# A nanobody against a methionine-bearing face of an ArsC/Spx/MgsR family protein

A methionine, flexible and nonpolar, sits right after a lysine and an aspartate in a helix of an ArsC/Spx/MgsR family protein from Maridesulfovibrio sp. It marks the largely helical site addressed here by a nanobody (VHH). All structures and outcomes are computed rather than measured, so every effect on binding is a prediction.

Target sequence: MDFTIRHIVKETPTKDEFLAWQKIAGVDKKKFVNTNGKKYKDMGLKETIDAMSDAELFELISADGMLVKRPILVNDDFVLIGFKLKEWEERF

Starting nanobody: EVQLVESGGGQVETGGSLRLSCQASGSTSSIFMMAWFRQRPGKEREFVATIRPSDGSTTYGSSVKGRFTISRDNAKSTVYLQMNSLKPEDTAVYYCYAPTLGRVSWGQGTQVTVSS

The predicted pose of the binder on its target:
């Protein structure tokens, strides 16, 4: 099985990568967002995220890897977001 | 960078009205949304209203829906908050907000005081 591991803070995914990964994973844009941090709340995102397009949100979080949910596993056929051991085991 | 300047705050009696303005300057072409938040004394900052400049679509916090109206003037890069039927509970510092590429911008706030 081939996959890429990326340090999200050092190599934050681009807007276009998020859009491609979203299409592969078939998930809502919010699955890519780290909602547990002080930064998410301080930036007013909890209240405004639903009024953003997917591309607008991905542009915003691509500029700051601390807003991105991690880890992310990507290969040609699937994308897994966040640590969910059962979901990861089903792919390996 | 985007700078946001609020104006129109002041003191008004219960049942009265005020109109706030927020003018954006700087790299305003990157603004896809503008909003109002407020912070009541001793409370956390809370959402009031949003507007999208592109199509004018709006959302409102439940405590202000039906009484407050957000609107825009795209030529002036300005949004407004028309506040009607004001209550003492609306007393707060009102902040303008705009997300841009990689960050959000907040204004310095304008005080609204509703006296009984």
């Amino acid at each position: 099985m081939d996959f890429t591991i990326r340090h999200i803070v050092k190599e934050t995914p681009t807007k276009d990568e998020f859009l491609a990964w979203q299409k592969i994973a078939g998930v809502d844009k919010k699955k890519f967002v780290n909602t547990n941090g002080k930064k998410y709340k301080d930036m007013g995102l909890k209240e405004t995220i639903d009024a953003m397009s997917d591309a607008e949100l991905f542009e915003l979080i691509s500029a700051d890897g601390m807003l991105v949910k991690r880890p992310i596993l990507v290969n040609d056929d699937f994308v897994l977001i966040g640590f969910k051991l059962k979901e990861w085991e089903e792919r390996f | 960078e985007v700078q946001l300047v609020e104006s129109g705050g002041g003191q008004v009696e219960t049942g009265g009205s005020l109109r706030l303005s927020c003018q954006a300057s700087g790299s305003t072409s990157s603004i896809f949304m503008m909003a109002w938040f407020r912070q009541r004394p001793g409370k956390e900052r809370e959402f009031v209203a949003t507007i999208r400049p592109s199509d004018g679509s709006t959302t409102y916090g439940s405590s202000v829906k039906g009484r407050f109206t957000i609107s825009r003037d795209n030529a002036k890069s300005t949004v407004y908050l028309q506040m009607n039927s004001l209550k003492p509970e609306d007393t707060a510092v009102y902040y303008c907000y705009a997300p841009t590429l990689g960050r959000v911008s907040w204004g310095q706030g304008t005080q609204v005081t509703v006296s009984s």

Numbering runs sequentially along each chain, without an antibody scheme. In the starting model, the binder's CDR3 meets that methionine, target M43, through Y97 and V104, while P99 and L101 rest on target M52 and E59. In CDR1, F32 lies against target M52 and E56, and M33 against T48 and A51. CDR2 supplies R52, and the framework adds F37, R45 and F47.

Each trial makes swaps in the template, the best binder so far.

## Trial 1: L101M + R103K

L101M + R103K leaves the modelled likelihood of binding about the same. In CDR3, methionine lies against target E59 as leucine does, and lysine, like arginine, only grazes target M43 and L60. Both swaps conserve chemical character, which may explain the tie. Neither is kept.

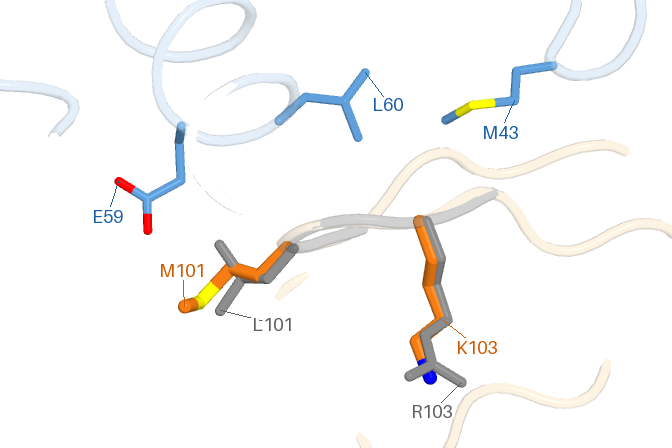
L101M + R103K beside target M43, E59 and L60, with old side chains in gray, new ones in orange and target residues in blue. Only one of the repeated predictions is pictured each time, with dashes for its possible hydrogen bonds; the description keeps to bonds found in a majority of the models.

## Trial 2: Y97A + R103S

With Y97A + R103S, the model finds the nanobody far less likely to bind. Binder Y97 nestles against target M43, G44 and T48, hydrogen-bonding to T48 and the M43 backbone. Alanine has neither ring nor hydroxyl, and the variant cannot be placed reliably. Since binder R103 is peripheral, losing the tyrosine is the likelier cause. The template stands.

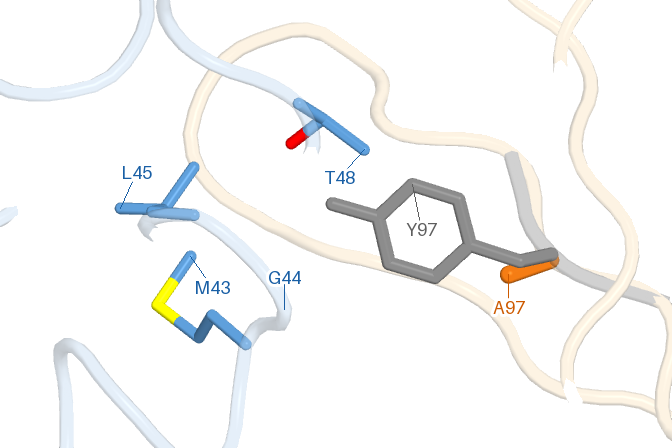
Y97A laid onto the template's pose, with target M43, G44, L45 and T48.

## Trial 3: F32R + R103F

F32R + R103F makes binding much less likely in the model and is discarded. The CDR1 ring that covers target M52 and E56 becomes a charged chain, while a marginal CDR3 arginine becomes aromatic. Arginine might seem a natural partner for target E56, but no dependable complex emerges, and either swap could be responsible.

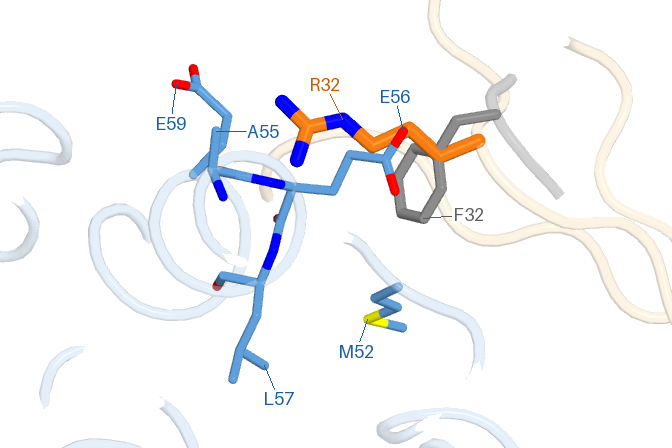
F32R superimposed on the template's pose, near target M52, A55, E56, L57 and E59.

## Trial 4: M33L + L101A

M33L + L101A is more likely to bind, by the model, and becomes the template. In CDR1, leucine keeps methionine's contacts with target T48 and A51. In CDR3, alanine gives up leucine's packing against target E59 and just brushes L60 and A63. A less flexible side chain at 33 might help, but the contacts do not explain the gain.

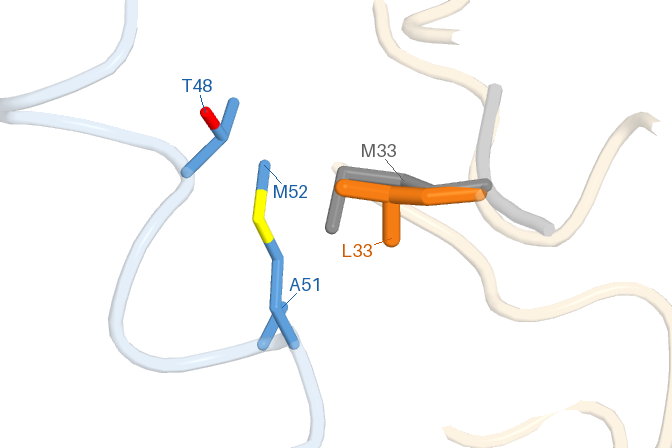
M33L with target T48, A51 and M52.

## Trial 5: R52Y + Y97K

The predicted chance of binding falls sharply with R52Y + Y97K. In the template, binder R52 forms a salt bridge with target E56 and a hydrogen bond to the A51 backbone. Tyrosine cannot supply that charge, and lysine at 97 lacks the flat ring that lies on target M43 and T48. Both losses could matter, though there is no trustworthy pose to inspect. The template is unchanged.

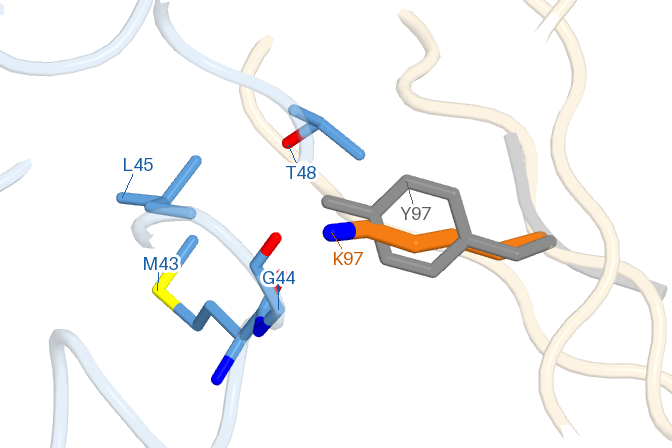
Y97K laid onto the template's pose, beside target M43, G44, L45 and T48.

## Trial 6: R52S + Y97N

R52S + Y97N yields a design that the model considers far less likely to bind. Serine and asparagine can form hydrogen bonds, but they are probably too short to replace arginine's reach to target E56 and tyrosine's to M43 and T48. The variant's placement is uncertain, and both swaps are dropped.

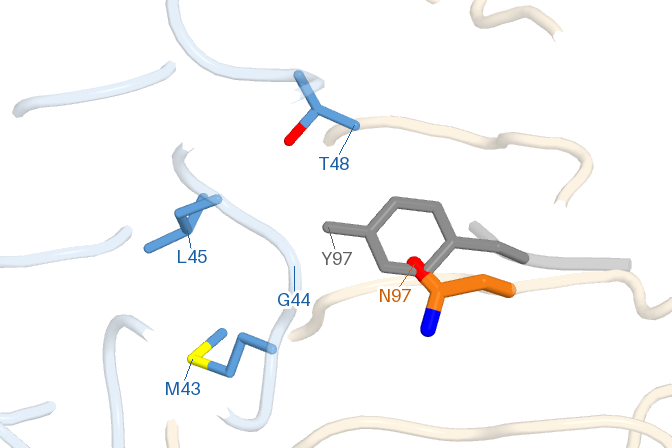
Y97N with target M43, G44, L45 and T48.

## Trial 7: L33S + G102N

After L33S + G102N, modelled binding is much less likely. Serine removes the nonpolar bulk that binder L33 sets against target T48 and A51. Binder G102 only skims target L60 and A63, but glycine may permit a CDR3 turn or close approach that asparagine hinders. Without a reliable complex, these explanations remain open. The template stays.

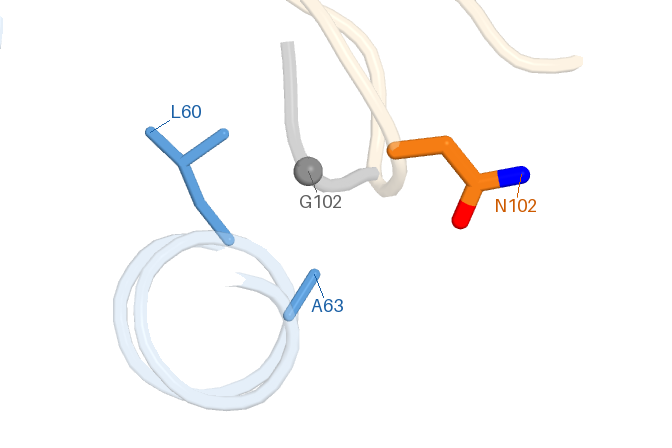
G102N overlaid on the template's pose, near target L60 and A63.

## Trial 8: F32Y + V104I

F32Y + V104I raises the predicted likelihood of binding, and both swaps carry forward. Tyrosine stays against target E56 but loses phenylalanine's contact with M52. Isoleucine, one carbon larger than valine, keeps target M43 and extends to L60. Elsewhere, binder F37 loses its packing against target E47, and binder Y97 against G44. Wider nonpolar coverage by CDR3 plausibly outweighs these losses, although the tyrosine may contribute too.

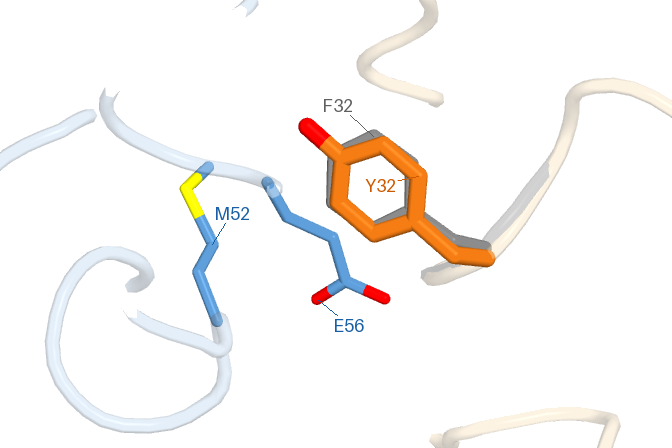
F32Y beside target M52 and E56.

## Trial 9: Y32K + A101R

By the model, Y32K + A101R is less likely to bind. Lysine still lies against target E56. Binder A101 touches target E59 in this template, and arginine adds a salt bridge to that contact. The new charge pair evidently does not suffice, perhaps because exposed salt bridges compete with water and the ring at 32 is gone. Neither swap is retained.

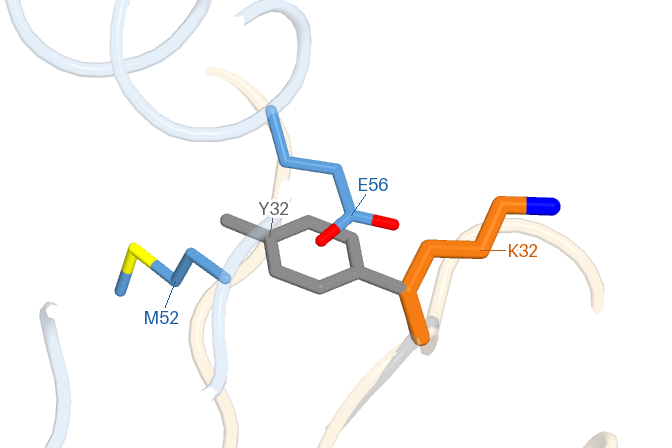
Y32K beside target M52 and E56.

## Trial 10: L33F + Y97H

L33F + Y97H steeply lowers the computed likelihood of binding. Phenylalanine may crowd the space that leucine occupies by target T48 and A51. Histidine is aromatic and polar, yet shorter than tyrosine, so it may miss the hydrogen bonds to target M43 and T48. The model settles on no convincing arrangement, and the template holds.

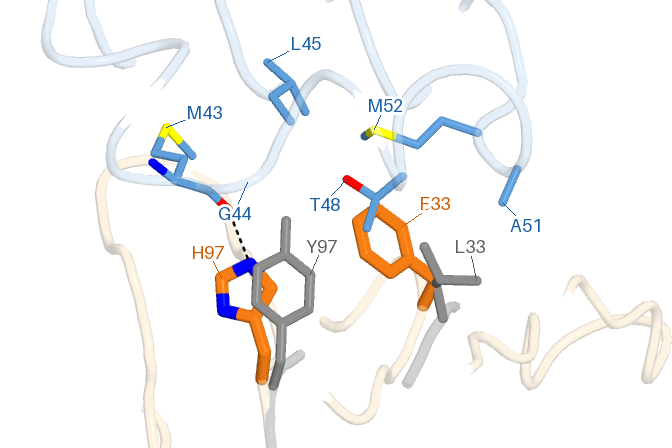
L33F + Y97H among target M43, G44, L45, T48, A51 and M52.

## Trial 11: T50I + P99L

With T50I + P99L, the nanobody is more likely to bind in the model, making this the new template. In CDR2, threonine hardly reaches target T48, whereas isoleucine sits against it. In CDR3, leucine keeps proline's contact with target M52 and adds L60. Binder Y32 also gains a hydrogen bond to target E59, while binder L33 lets go of T48. Fuller nonpolar packing is a reasonable explanation, with the credit belonging to the pair.

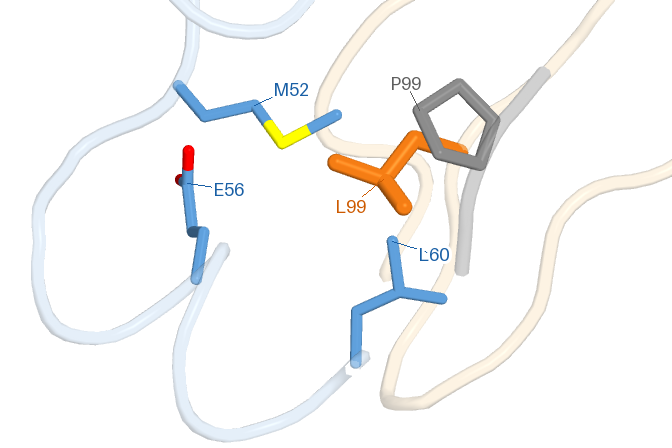
P99L with target M52, E56 and L60.

## Trial 12: Y97F + L99P

Y97F + L99P is predicted to be far less likely to bind and is set aside. Phenylalanine still rests on target T48, but without a hydroxyl it loses the hydrogen bonds to T48 and the M43 backbone. Proline keeps target M52 but not L60, and the bond from binder Y32 to target E59 disappears. Polar anchoring and packing suffer together, so their shares cannot be separated.

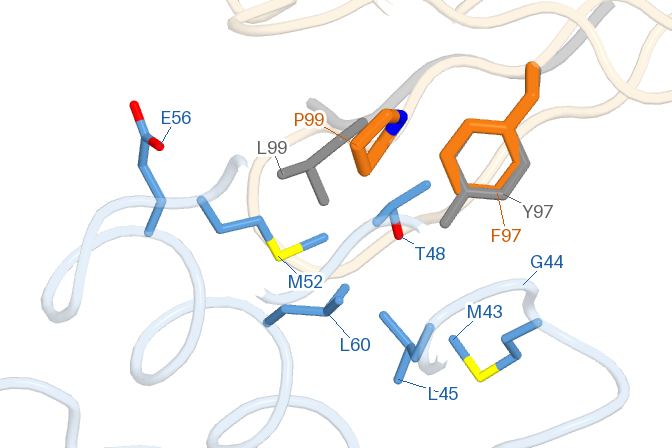
Y97F + L99P with target M43, G44, L45, T48, M52, E56 and L60.

## Trial 13: T28I + P53V

The model finds T28I + P53V about as likely to bind as the template, which is retained. Position 28 in CDR1 and position 53 in CDR2 make no lasting contact with the target before or after. Added nonpolar surface seems to offer little where it has no partner.

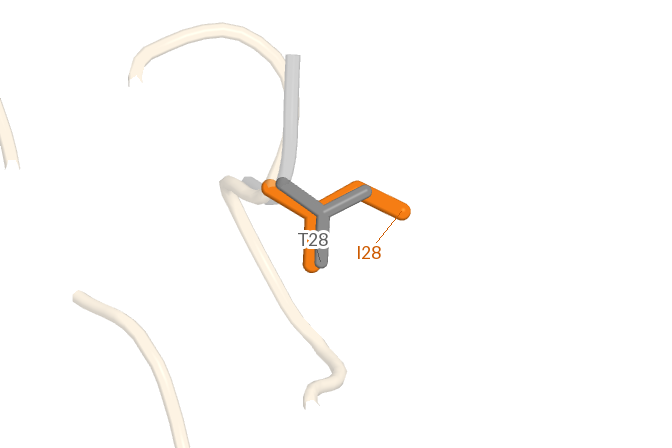
T28I, with no target residue near enough to be drawn.

## Trial 14: L99N + A101H

L99N + A101H leaves the design much less likely to bind, by the model. Asparagine is close to leucine in size, but it is polar and scarcely meets target M52 and L60. Histidine packs against and hydrogen-bonds to target E59, which alanine only grazes. Meanwhile, binder Y32 loses its own bond to E59 and gains contact with M52. The lost nonpolar packing at 99 probably dominates. Both swaps are rejected.

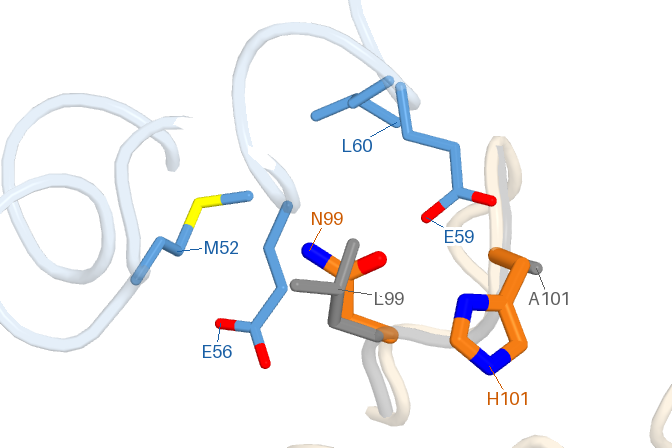
L99N + A101H near target M52, E56, E59 and L60.

## Trial 15: A101I + I104E

For A101I + I104E, predicted binding becomes far less likely. Isoleucine at 101 makes fuller contact with target E59, while glutamate at 104 keeps M43 but loses L60. Packing shifts around binder Y32, L33 and I50, and binder Y97 loses its hydrogen bond to target T48. A carboxylate plausibly suits neither this nonpolar patch nor its acidic surroundings. The template remains.

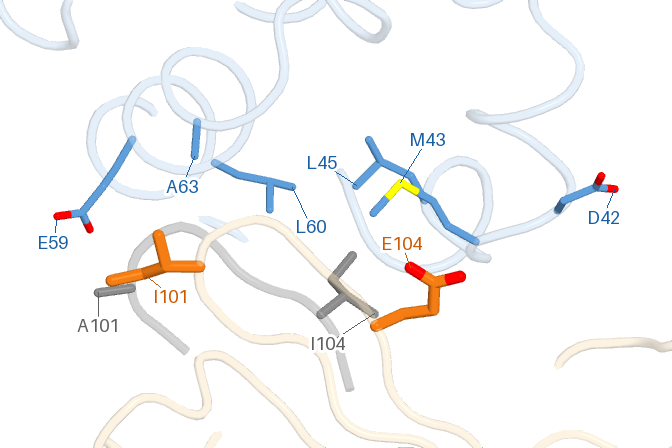
A101I + I104E with target D42, M43, L45, E59, L60 and A63.

## Trial 16: Y97F + A101V

Y97F + A101V brings a large drop in the modelled likelihood of binding and is not adopted. No reliable pose shows how valine meets target E59, but phenylalanine cannot make tyrosine's hydrogen bonds to M43 and T48. Binder L99 is intact this time, which strengthens the case for the hydroxyl, although the valine could share the blame.

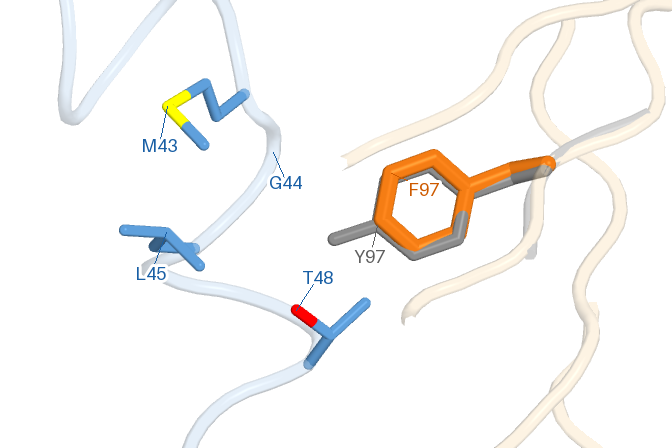
Y97F laid onto the template's pose, with target M43, G44, L45 and T48.

## Trial 17: L33M + A101I

L33M + A101I makes no appreciable difference to the predicted chance of binding, so the template stays. Methionine touches target T48 and M52 as well as leucine's partner A51, and binder I50 also reaches A51. These extra contacts bring no evident benefit. Isoleucine at 101, like alanine, only brushes target E59, and its tolerance here points to I104E as the likelier problem in trial 15.

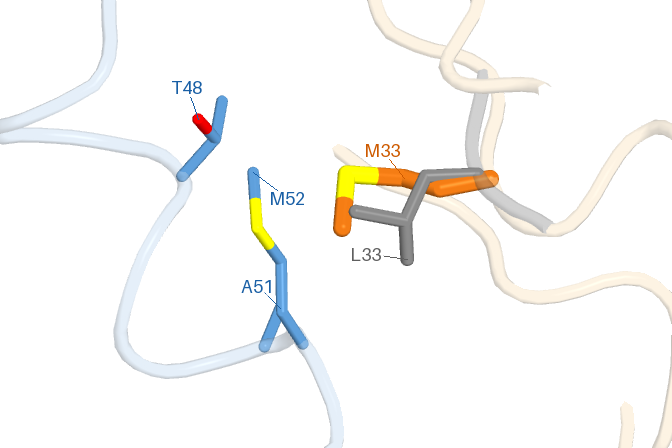
L33M beside target T48, A51 and M52.

## The resulting design

The best design comes from trial 11 and carries F32Y + M33L + T50I + P99L + L101A + V104I. By the model, it is far more likely to bind than the starting nanobody, and its interface is predicted with confidence.

Final sequence: EVQLVESGGGQVETGGSLRLSCQASGSTSSIYLMAWFRQRPGKEREFVAIIRPSDGSTTYGSSVKGRFTISRDNAKSTVYLQMNSLKPEDTAVYYCYALTAGRISWGQGTQVTVSS

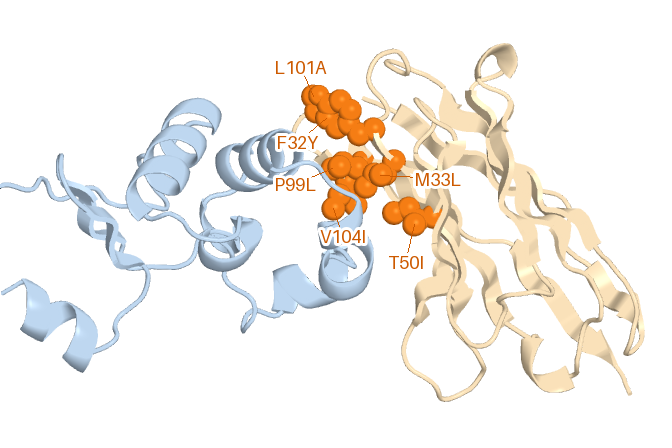
The whole final complex, with the target in pale blue, the binder in pale orange and side chains that differ from the start as orange spheres.

## What this target wants from a binder

Because the swaps come in pairs, preferences at single positions are inferences. The predictions most consistently favor tyrosine at binder position 97, hydrogen-bonded to target T48 and the M43 backbone. Every variant lacking it fares far worse, even with phenylalanine.

Around it, they favor aliphatic side chains: binder L99 against target M52 and L60, I104 against M43 and L60, I50 against T48, and leucine or methionine at 33 against A51. Along the acidic edge, the favored design sets Y32 against target E56 with a hydrogen bond to E59, while R52 pairs with E56 and bonds to the A51 backbone. Alanine suffices at 101.

The framework also takes part, though no trial tests it. Binder F37 covers target G44, E47 and T48, F47 meets E47, and W106 meets M43. Binder E44 forms a salt bridge with target K41, and binder R45 bonds to the backbone of target D42.

The predictions argue against polar or charged replacements at binder positions 33, 99 and 104, and against trading the ring at 32 for a positive charge. They favor preserving the tyrosine's hydrogen bonds and the surrounding nonpolar packing over adding polar contacts from position 101 to target E59.